# Reading a minibinder's interface with a winged helix-turn-helix regulator

The target is a winged helix-turn-helix transcriptional regulator from Rhodospirillales, possibly a single domain of the protein.

Target sequence: MVSRALAEQYQARFGLSIPEWRVMANLGRAAPMSANEVAERTSMDKVKVSRAISRMQSAGLLKRETDPRDHRVSSLKLSARGKRIYDKIAPMALAWEQEFLSVLSEREIAAFDKILAKLDKRIRE

Starting binder, 93 residues: PPPPSPSERPRRRRLFKFFFALADRLEAVITGDEDADAADANASAEDARINANAAAVLEKLKKLPPEQKKRILKILYNFGHLFQAAEIRDARQ

The two are predicted to dock like this:
Amino acid sequence: MVSRALAEQYQARFGLSIPEWRVMANLGRAAPMSANEVAERTSMDKVKVSRAISRMQSAGLLKRETDPRDHRVSSLKLSARGKRIYDKIAPMALAWEQEFLSVLSEREIAAFDKILAKLDKRIRE
Amino acid sequence: PPPPSPSERPRRRRLFKFFFALADRLEAVITGDEDADAADANASAEDARINANAAAVLEKLKKLPPEQKKRILKILYNFGHLFQAAEIRDARQ
């Protein structure tokens, strides 16, 4: 087992909870987006998304912008500070992935991929 | 490692969404948060299937001893992060 979970690493360095990182990762990948789009992409319930967004706003990590085509719509994006933190965690997550998988042989990774394909088929049905 | 192929990207997204959704539900059971059982009535069809599958698996996990639930919770969040890593890799190319 990996000696340290990824969430423990980004919590220790940046104080982010798992819900906050899940929001940040989506905004870092594909901003701007509405809170509803974040909820859909993360499969988080809307109350959990709202709490994470509120904490991130209070910490100066994201901004709201009004959609110029429809003033009733607001979109979320990372602030400059939020983007810098995302850019630090993203390579941490990729390094963690390599270390986490390093306990598996190539044969075991191939078998795992086949198992995941079966599970994915069930999710889609 | 090379980026996942285009056919693998939707699969990995569905998987991290599933593992995170299941982990969220199991955490709510462990902490006693009743509101975490509510389904989002406005979810897309894909999200509804992911959430329904997570709810079905949760029913089996509820029967486990508390220490086992906590160990499984950690594993589920790690799998969520594992499959999310591919999406982070794609975004950085």
């Amino acid at each position: 087992m990996v000696s340290r979970a990824l969430a423990e690493q980004y919590q220790a360095r940046f104080g982010l909870s798992i819900p906050e990182w899940r929001v940040m990762a989506n905004l870092g990948r594909a901003a701007p987006m509405s809170a509803n789009e974040v909820a859909e992409r993360t499969s988080m319930d809307k109350v959990k998304v709202s709490r994470a967004i509120s904490r991130m706003q209070s910490a100066g990590l994201l901004k709201r912008e009004t959609d110029p085509r429809d003033h009733r719509v607001s979109s979320l994006k990372l602030s400059a500070r939020g983007k810098r933190i995302y850019d630090k965690i993203a390579p941490m997550a990729l390094a963690w992935e390599q270390e986490f998988l390093s306990v598996l042989s190539e044969r075991e990774i191939a078998a795992f991929d086949k198992i995941l394909a079966k599970l994915d088929k069930r999710i889609r049905e | 490692p090379p980026p996942p192929s285009p056919s693998e990207r939707p699969r990995r997204r569905r998987l991290f969404k599933f593992f995170f959704a299941l982990a969220d539900r199991l955490e709510a059971v462990i902490t006693g948060d009743e509101d975490a059982d509510a389904a989002d009535a406005n979810a897309s069809a894909e999200d509804a299937r992911i959430n329904a599958n997570a709810a079905a698996v949760l029913e089996k996990l509820k029967k486990l001893p508390p220490e086992q639930k906590k160990r499984i919770l950690k594993i589920l969040y790690n799998f969520g992060h594992l499959f999310q890593a591919a999406e982070i890799r794609d975004a950085r190319q």

The site is mostly helical. It combines a hydrophobic surface, including target W96, F100, F112 and L116, with charged residues such as R22, R29, E40, D113 and R124. All structures and binding effects described here are computed predictions, not measurements.

Each mutant is compared with the parent, the best design so far. Mutations are always in the binder.

## The target's last helix and its surroundings

Q: Binder R49 hydrogen-bonds to the backbone of target R124, and binder F83 rests against target F112 and L116. What do R49->E and F83->R do together?

A: The mutant ranks worse, so the parent stays. E49 forms a salt bridge with target R124, while R83 leaves the hydrophobic surface for a hydrogen bond to the backbone of target R41. Bringing charge to a greasy spot may be costly, but neither mutation is tested alone.

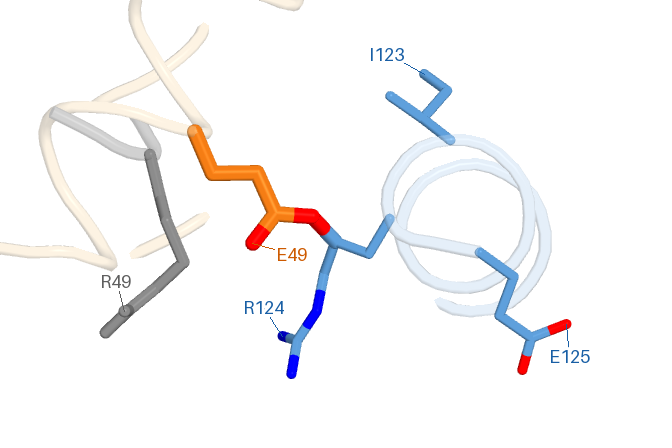
R49->E near target I123, R124 and E125, with the old side chain gray, the new one orange and target residues blue. Only one of the repeated predictions is pictured each time, with dashes for its possible hydrogen bonds; the text follows the consensus of the predictions, so the two can differ.

Q: Binder I50 only grazes target I123. How does I50->T fare?

A: It ranks about the same and is not kept. T50 brushes target S43 instead, and binder N78 loses touch with target W96. Neither side chain at 50 seems engaged enough to matter.

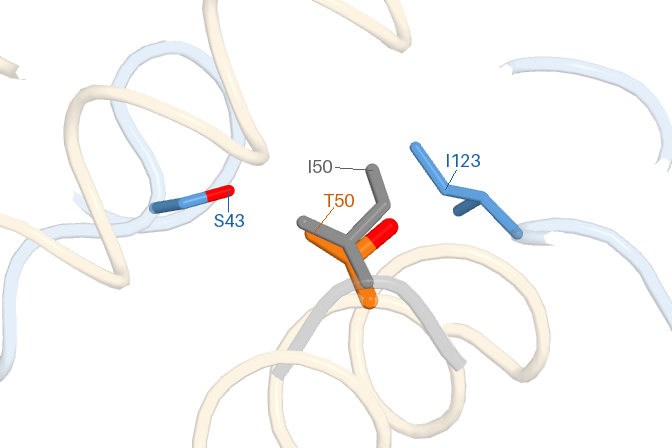
I50->T with target S43 and I123.

Q: Binder I75, in the third helix, has no lasting contact with the target. What follows from I75->V?

A: The mutation is predicted to be harmless, and the parent stays. Valine is no more involved, so the missing methyl group probably costs the interface nothing.

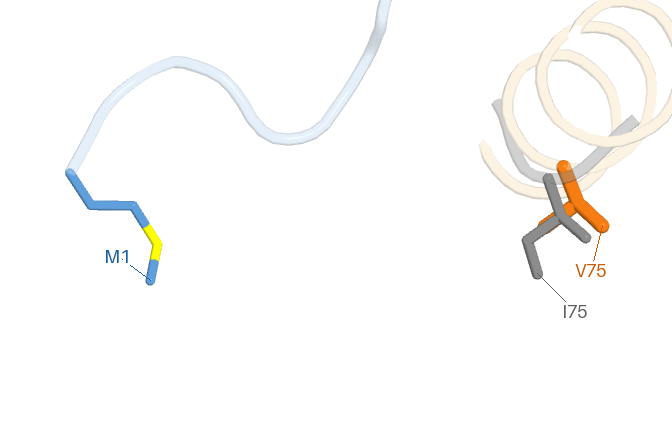
I75->V with target M1.

## Around target R29 and E40

Q: Binder N42 sits in a loop, free of the target, while binder E87 forms a salt bridge with target R29. What about N42->D with E87->D?

A: The ranking hardly moves, and neither is kept. D42 stays free. The shorter D87 loses the salt bridge but still lies against target R29 and hydrogen-bonds to it through backbone, which may compensate.

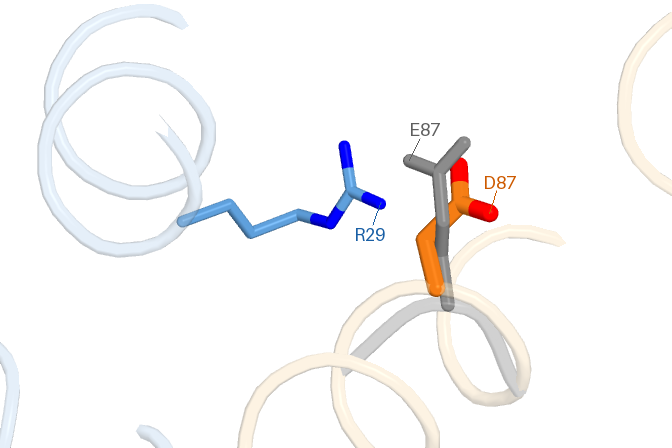
E87->D with target R29.

Q: Binder D47, in the second helix, lies near target E40, another acid. What does D47->N do?

A: Predicted affinity increases, and this mutant becomes the parent. N47 hydrogen-bonds to both the side chain and backbone of target E40 and leans on S43. Nearby, binder S44 gains a hydrogen bond to target E40, and binder N51 to target S43. The amide probably helps by replacing repulsion with a hydrogen-bond donor of nearly the same shape.

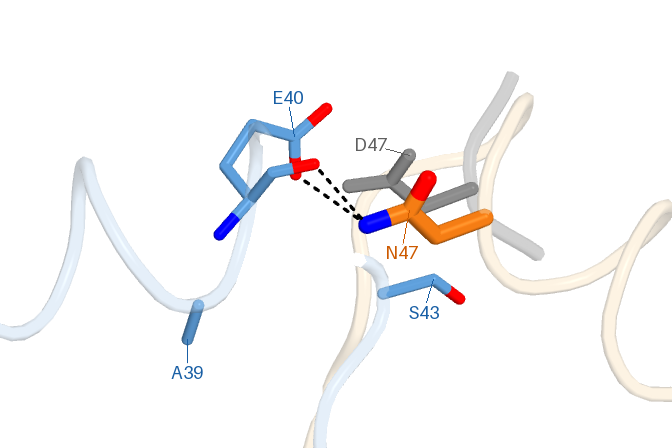
D47->N with target A39, E40 and S43.

## The first and third binder helices

Q: Binder L15, in the first helix, touches target L116. How does L15->V rank?

A: It comes out level with the parent and is set aside. V15 contacts target D120 instead. Elsewhere, binder R11 loses its salt bridge to target D113 while binder D33 gains one to target R51, so the shifts may offset each other.

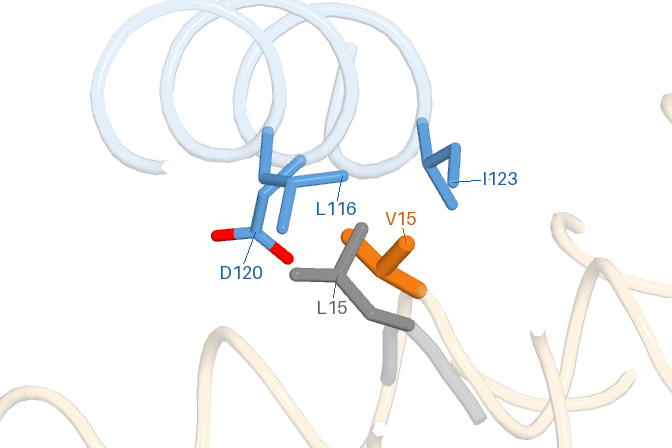
L15->V with target L116, D120 and I123.

Q: Binder H81 nestles among target L6, Y10 and W96 and hydrogen-bonds to Y10. What is the effect of H81->S?

A: The calculation disfavors it, and histidine stays. S81 retains only the contact with target W96. Serine is probably too short to fill the space or reach Y10, whereas the histidine ring offers both bulk and a polar nitrogen.

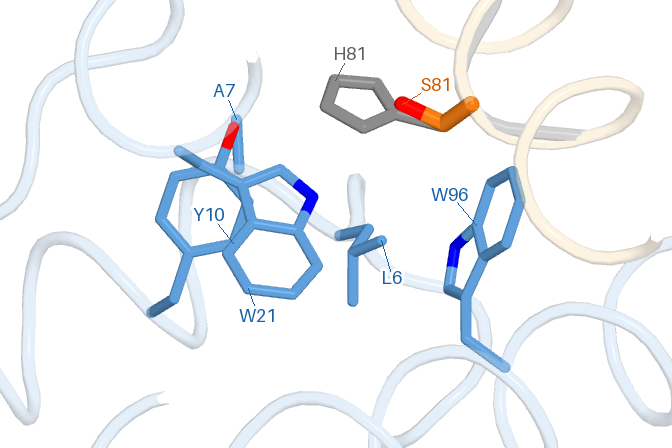
H81->S with target L6, A7, Y10, W21 and W96.

## The binder loop

Q: Binder A41 is a loop residue with no regular partner on the target. Does A41->D change anything?

A: Predicted affinity is essentially unchanged, and alanine stays. D41 finds no partner either, so its charge likely faces solvent.

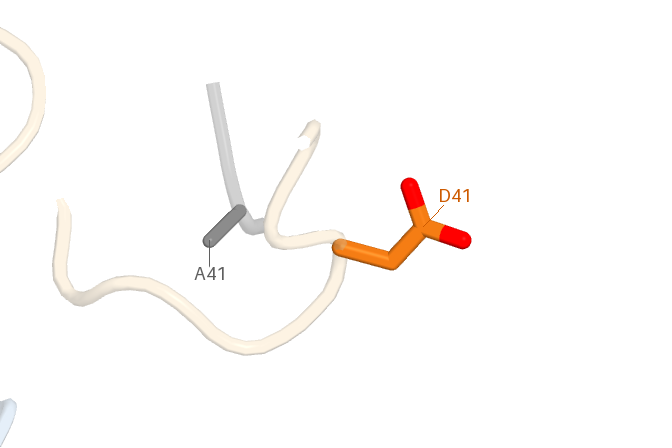
A41->D, with the old binder laid onto the new pose and no target residue close enough to draw.

Q: Binder D35, in the same loop, also makes no persistent target contact. What about D35->L?

A: The calculation is indifferent, and the parent stands. L35 stays off the target too, and a hydrophobic side chain presumably gains little with nothing to bury against.

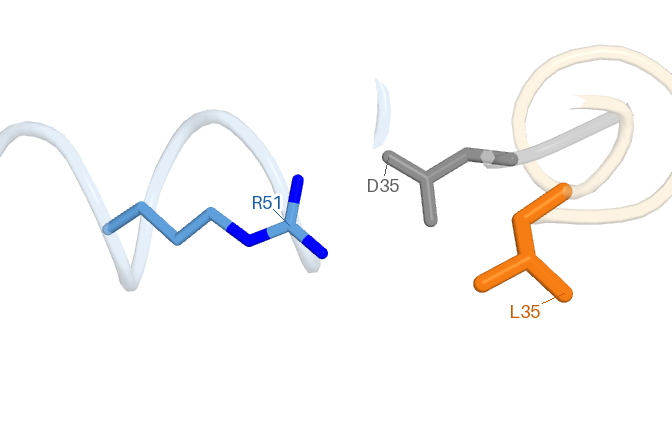
D35->L with target R51.

## The ends of the binder helices and their neighbors

Q: Binder E87 pairs with target R29, and binder R92 touches target A90. How do E87->K and R92->Y fare together?

A: The pair is predicted to be harmful and is dropped. Y92 spreads across target A90, P91 and L94, but K87 puts a positive charge beside target R29. That repulsion may outweigh the added packing, consistent with aspartate being tolerated at 87, though the two effects are not separated.

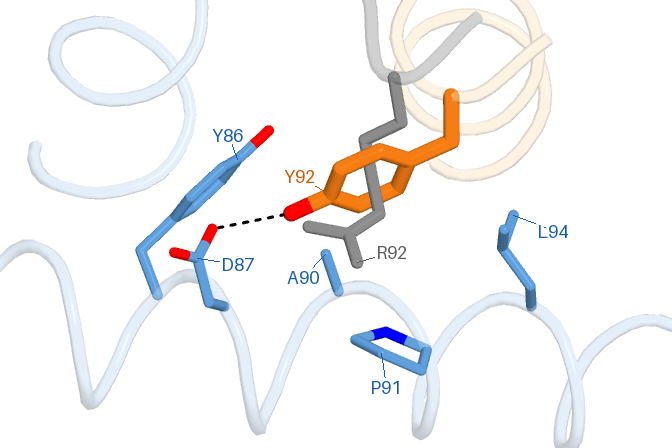
R92->Y with target Y86, D87, A90, P91 and L94.

Q: Binder N53 hydrogen-bonds to the backbone of target I123, and binder N78 lies against target W96 and F100. What comes of N53->H with N78->D?

A: This mutant ranks better, and both mutations pass into the new parent. H53 hydrogen-bonds to the backbone of target R122 and rests against R122 and I123. D78 keeps the same neighbors, and binder K17 gains a salt bridge to target E40. The histidine's extra packing is a plausible cause, but the credit belongs to the pair.

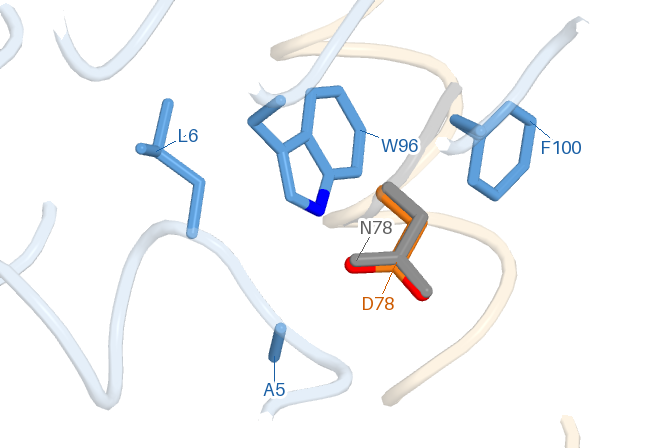
N78->D with target A5, L6, W96 and F100.

Q: Binder R11 forms a salt bridge with target D113 and touches D120. Binder K17 bonds to the backbone and charged side chain of target E40 and lies along R41 and S43. What do R11->Y and K17->W do?

A: Predicted affinity decreases, so both are discarded. Y11 covers target D113, L116, A117 and D120, and W17 covers target R41, T42 and S43, each with a hydrogen bond to target backbone. Both lose their salt bridges, although binder R12 picks up target D113. Binder N51 and H53 also lose hydrogen bonds. The rings may suit these acidic surroundings less well than flexible cations, or their bulk may unsettle neighbors.

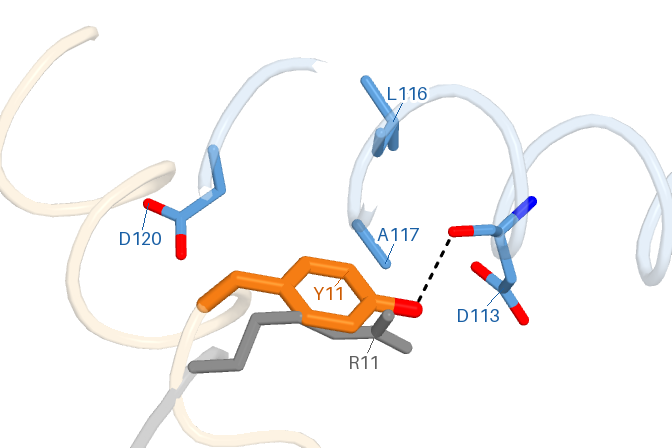
R11->Y with target D113, L116, A117 and D120.

## Around target S43 and the hydrophobic surface

Q: Binder N51 hydrogen-bonds to target S43, and binder F83 contacts target F112 and L116. How do N51->Q and F83->L rank?

A: The calculation favors the pair, which is carried forward. Q51 bonds to the backbone of target S43 as well as its side chain, and L83 keeps only L116. Binder L15 gains contact with target L119, while binder K17 gains target T42 but loses its salt bridge to E40. Glutamine's reach or leucine's smaller size may let the helices settle closer, but neither is isolated.

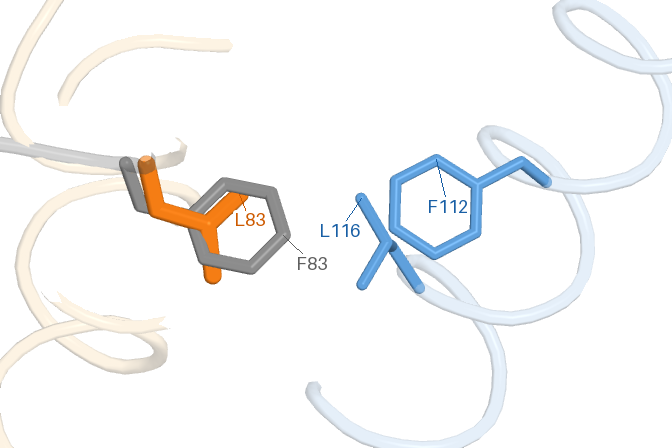
F83->L with target F112 and L116.

Q: Binder A39, in the loop, does not regularly meet the target. What does A39->V do?

A: It ranks alongside the parent and is not adopted. Valine makes no lasting contact either, so its extra bulk probably goes unused.

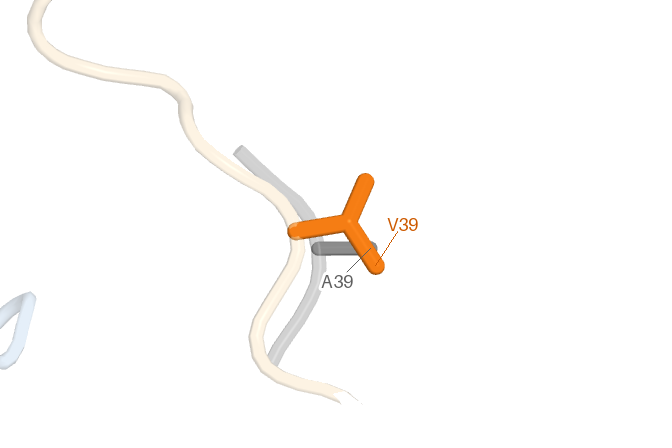
A39->V, with no target residue close enough to draw.

Q: Binder F79 sits against target F100. What happens with F79->L?

A: The swap is predicted to be harmless, though phenylalanine stays. L79 gives up target F100 and only skims F112, suggesting that this aromatic contact contributes little.

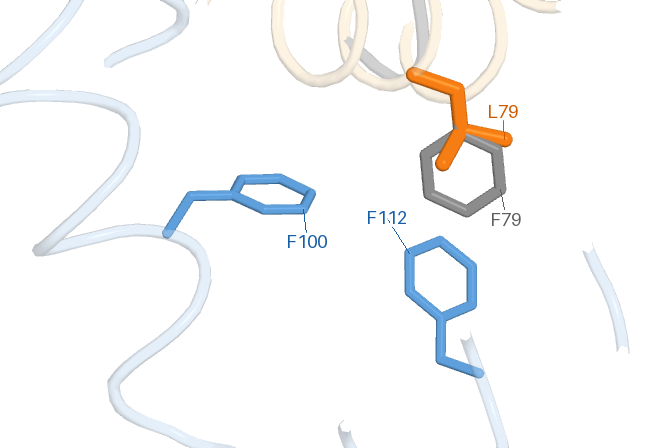
F79->L with target F100 and F112.

Q: Binder L15 now touches target L116, L119 and D120, and binder F20 lies against target R22. What about L15->Y with F20->A?

A: The mutant ranks worse and is dropped. Y15 hydrogen-bonds to the backbone of target L116 and A117 but loses L119, while A20 scarcely reaches target R22 and T42. Binder F16 moves against those two residues, and binder L82 and L83 lose target F112 and L116, respectively. Crowding by tyrosine or loss of the ring over arginine could be responsible.

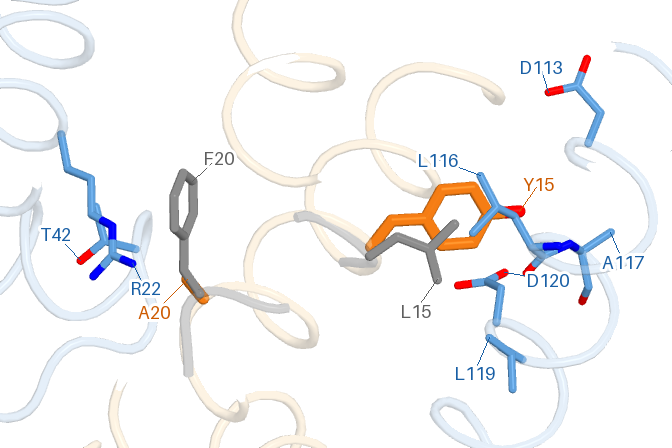
L15->Y and F20->A with target R22, T42, D113, L116, A117, L119 and D120.

Q: Binder L83 rests on target L116. How does L83->Q fare?

A: Predicted affinity holds steady, and leucine stays. Q83 makes only glancing contact with target L116, but binder F19 gains that contact and binder F79 reaches target F112, perhaps compensating. Position 83 therefore seems not to require a hydrophobic side chain.

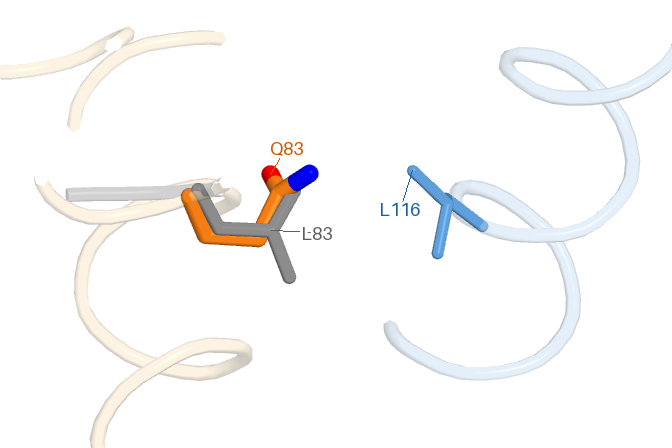
L83->Q with target L116.

## What this target wants from a binder

The best design carries D47->N, N51->Q, N53->H, N78->D and F83->L. It ranks far better than the start, and its interface is predicted with confidence.

Final sequence: PPPPSPSERPRRRRLFKFFFALADRLEAVITGDEDADAADANASAENARIQAHAAAVLEKLKKLPPEQKKRILKILYDFGHLLQAAEIRDARQ

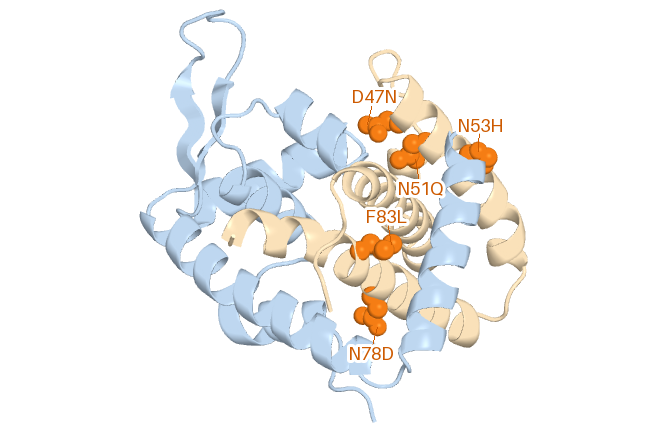
The final complex, with the target pale blue, the binder pale orange and side chains that differ from the start as orange spheres.

The predictions favor neutral hydrogen-bonding groups facing target E40 and S43. Asparagine at binder 47 is the clearest case, since it helps alone. Glutamine at 51 and histidine at 53, the latter against target R122 and I123, are favored only as members of pairs, with L83 and D78 respectively.

On the third helix, the calculation prefers histidine to serine at binder 81, where the ring fits among target L6, Y10 and W96 and bonds to Y10. Binder L82 and I88 supply broad hydrophobic contact in the model, though neither is mutated. Binder 79 tolerates leucine and 83 tolerates glutamine, while changes at 35, 39, 41, 42, 50 and 75 make little predicted difference.

Evidence from paired mutations tentatively favors keeping cations at binder 11 and 17, a modest aliphatic side chain at 15, a ring at 20 against target R22, and an acid at 87 beside target R29. The predictions argue against an acid at binder 47 and, less certainly, against a positive charge at 83 or 87 and large aromatics at 11, 15 or 17, even where those rings add contacts.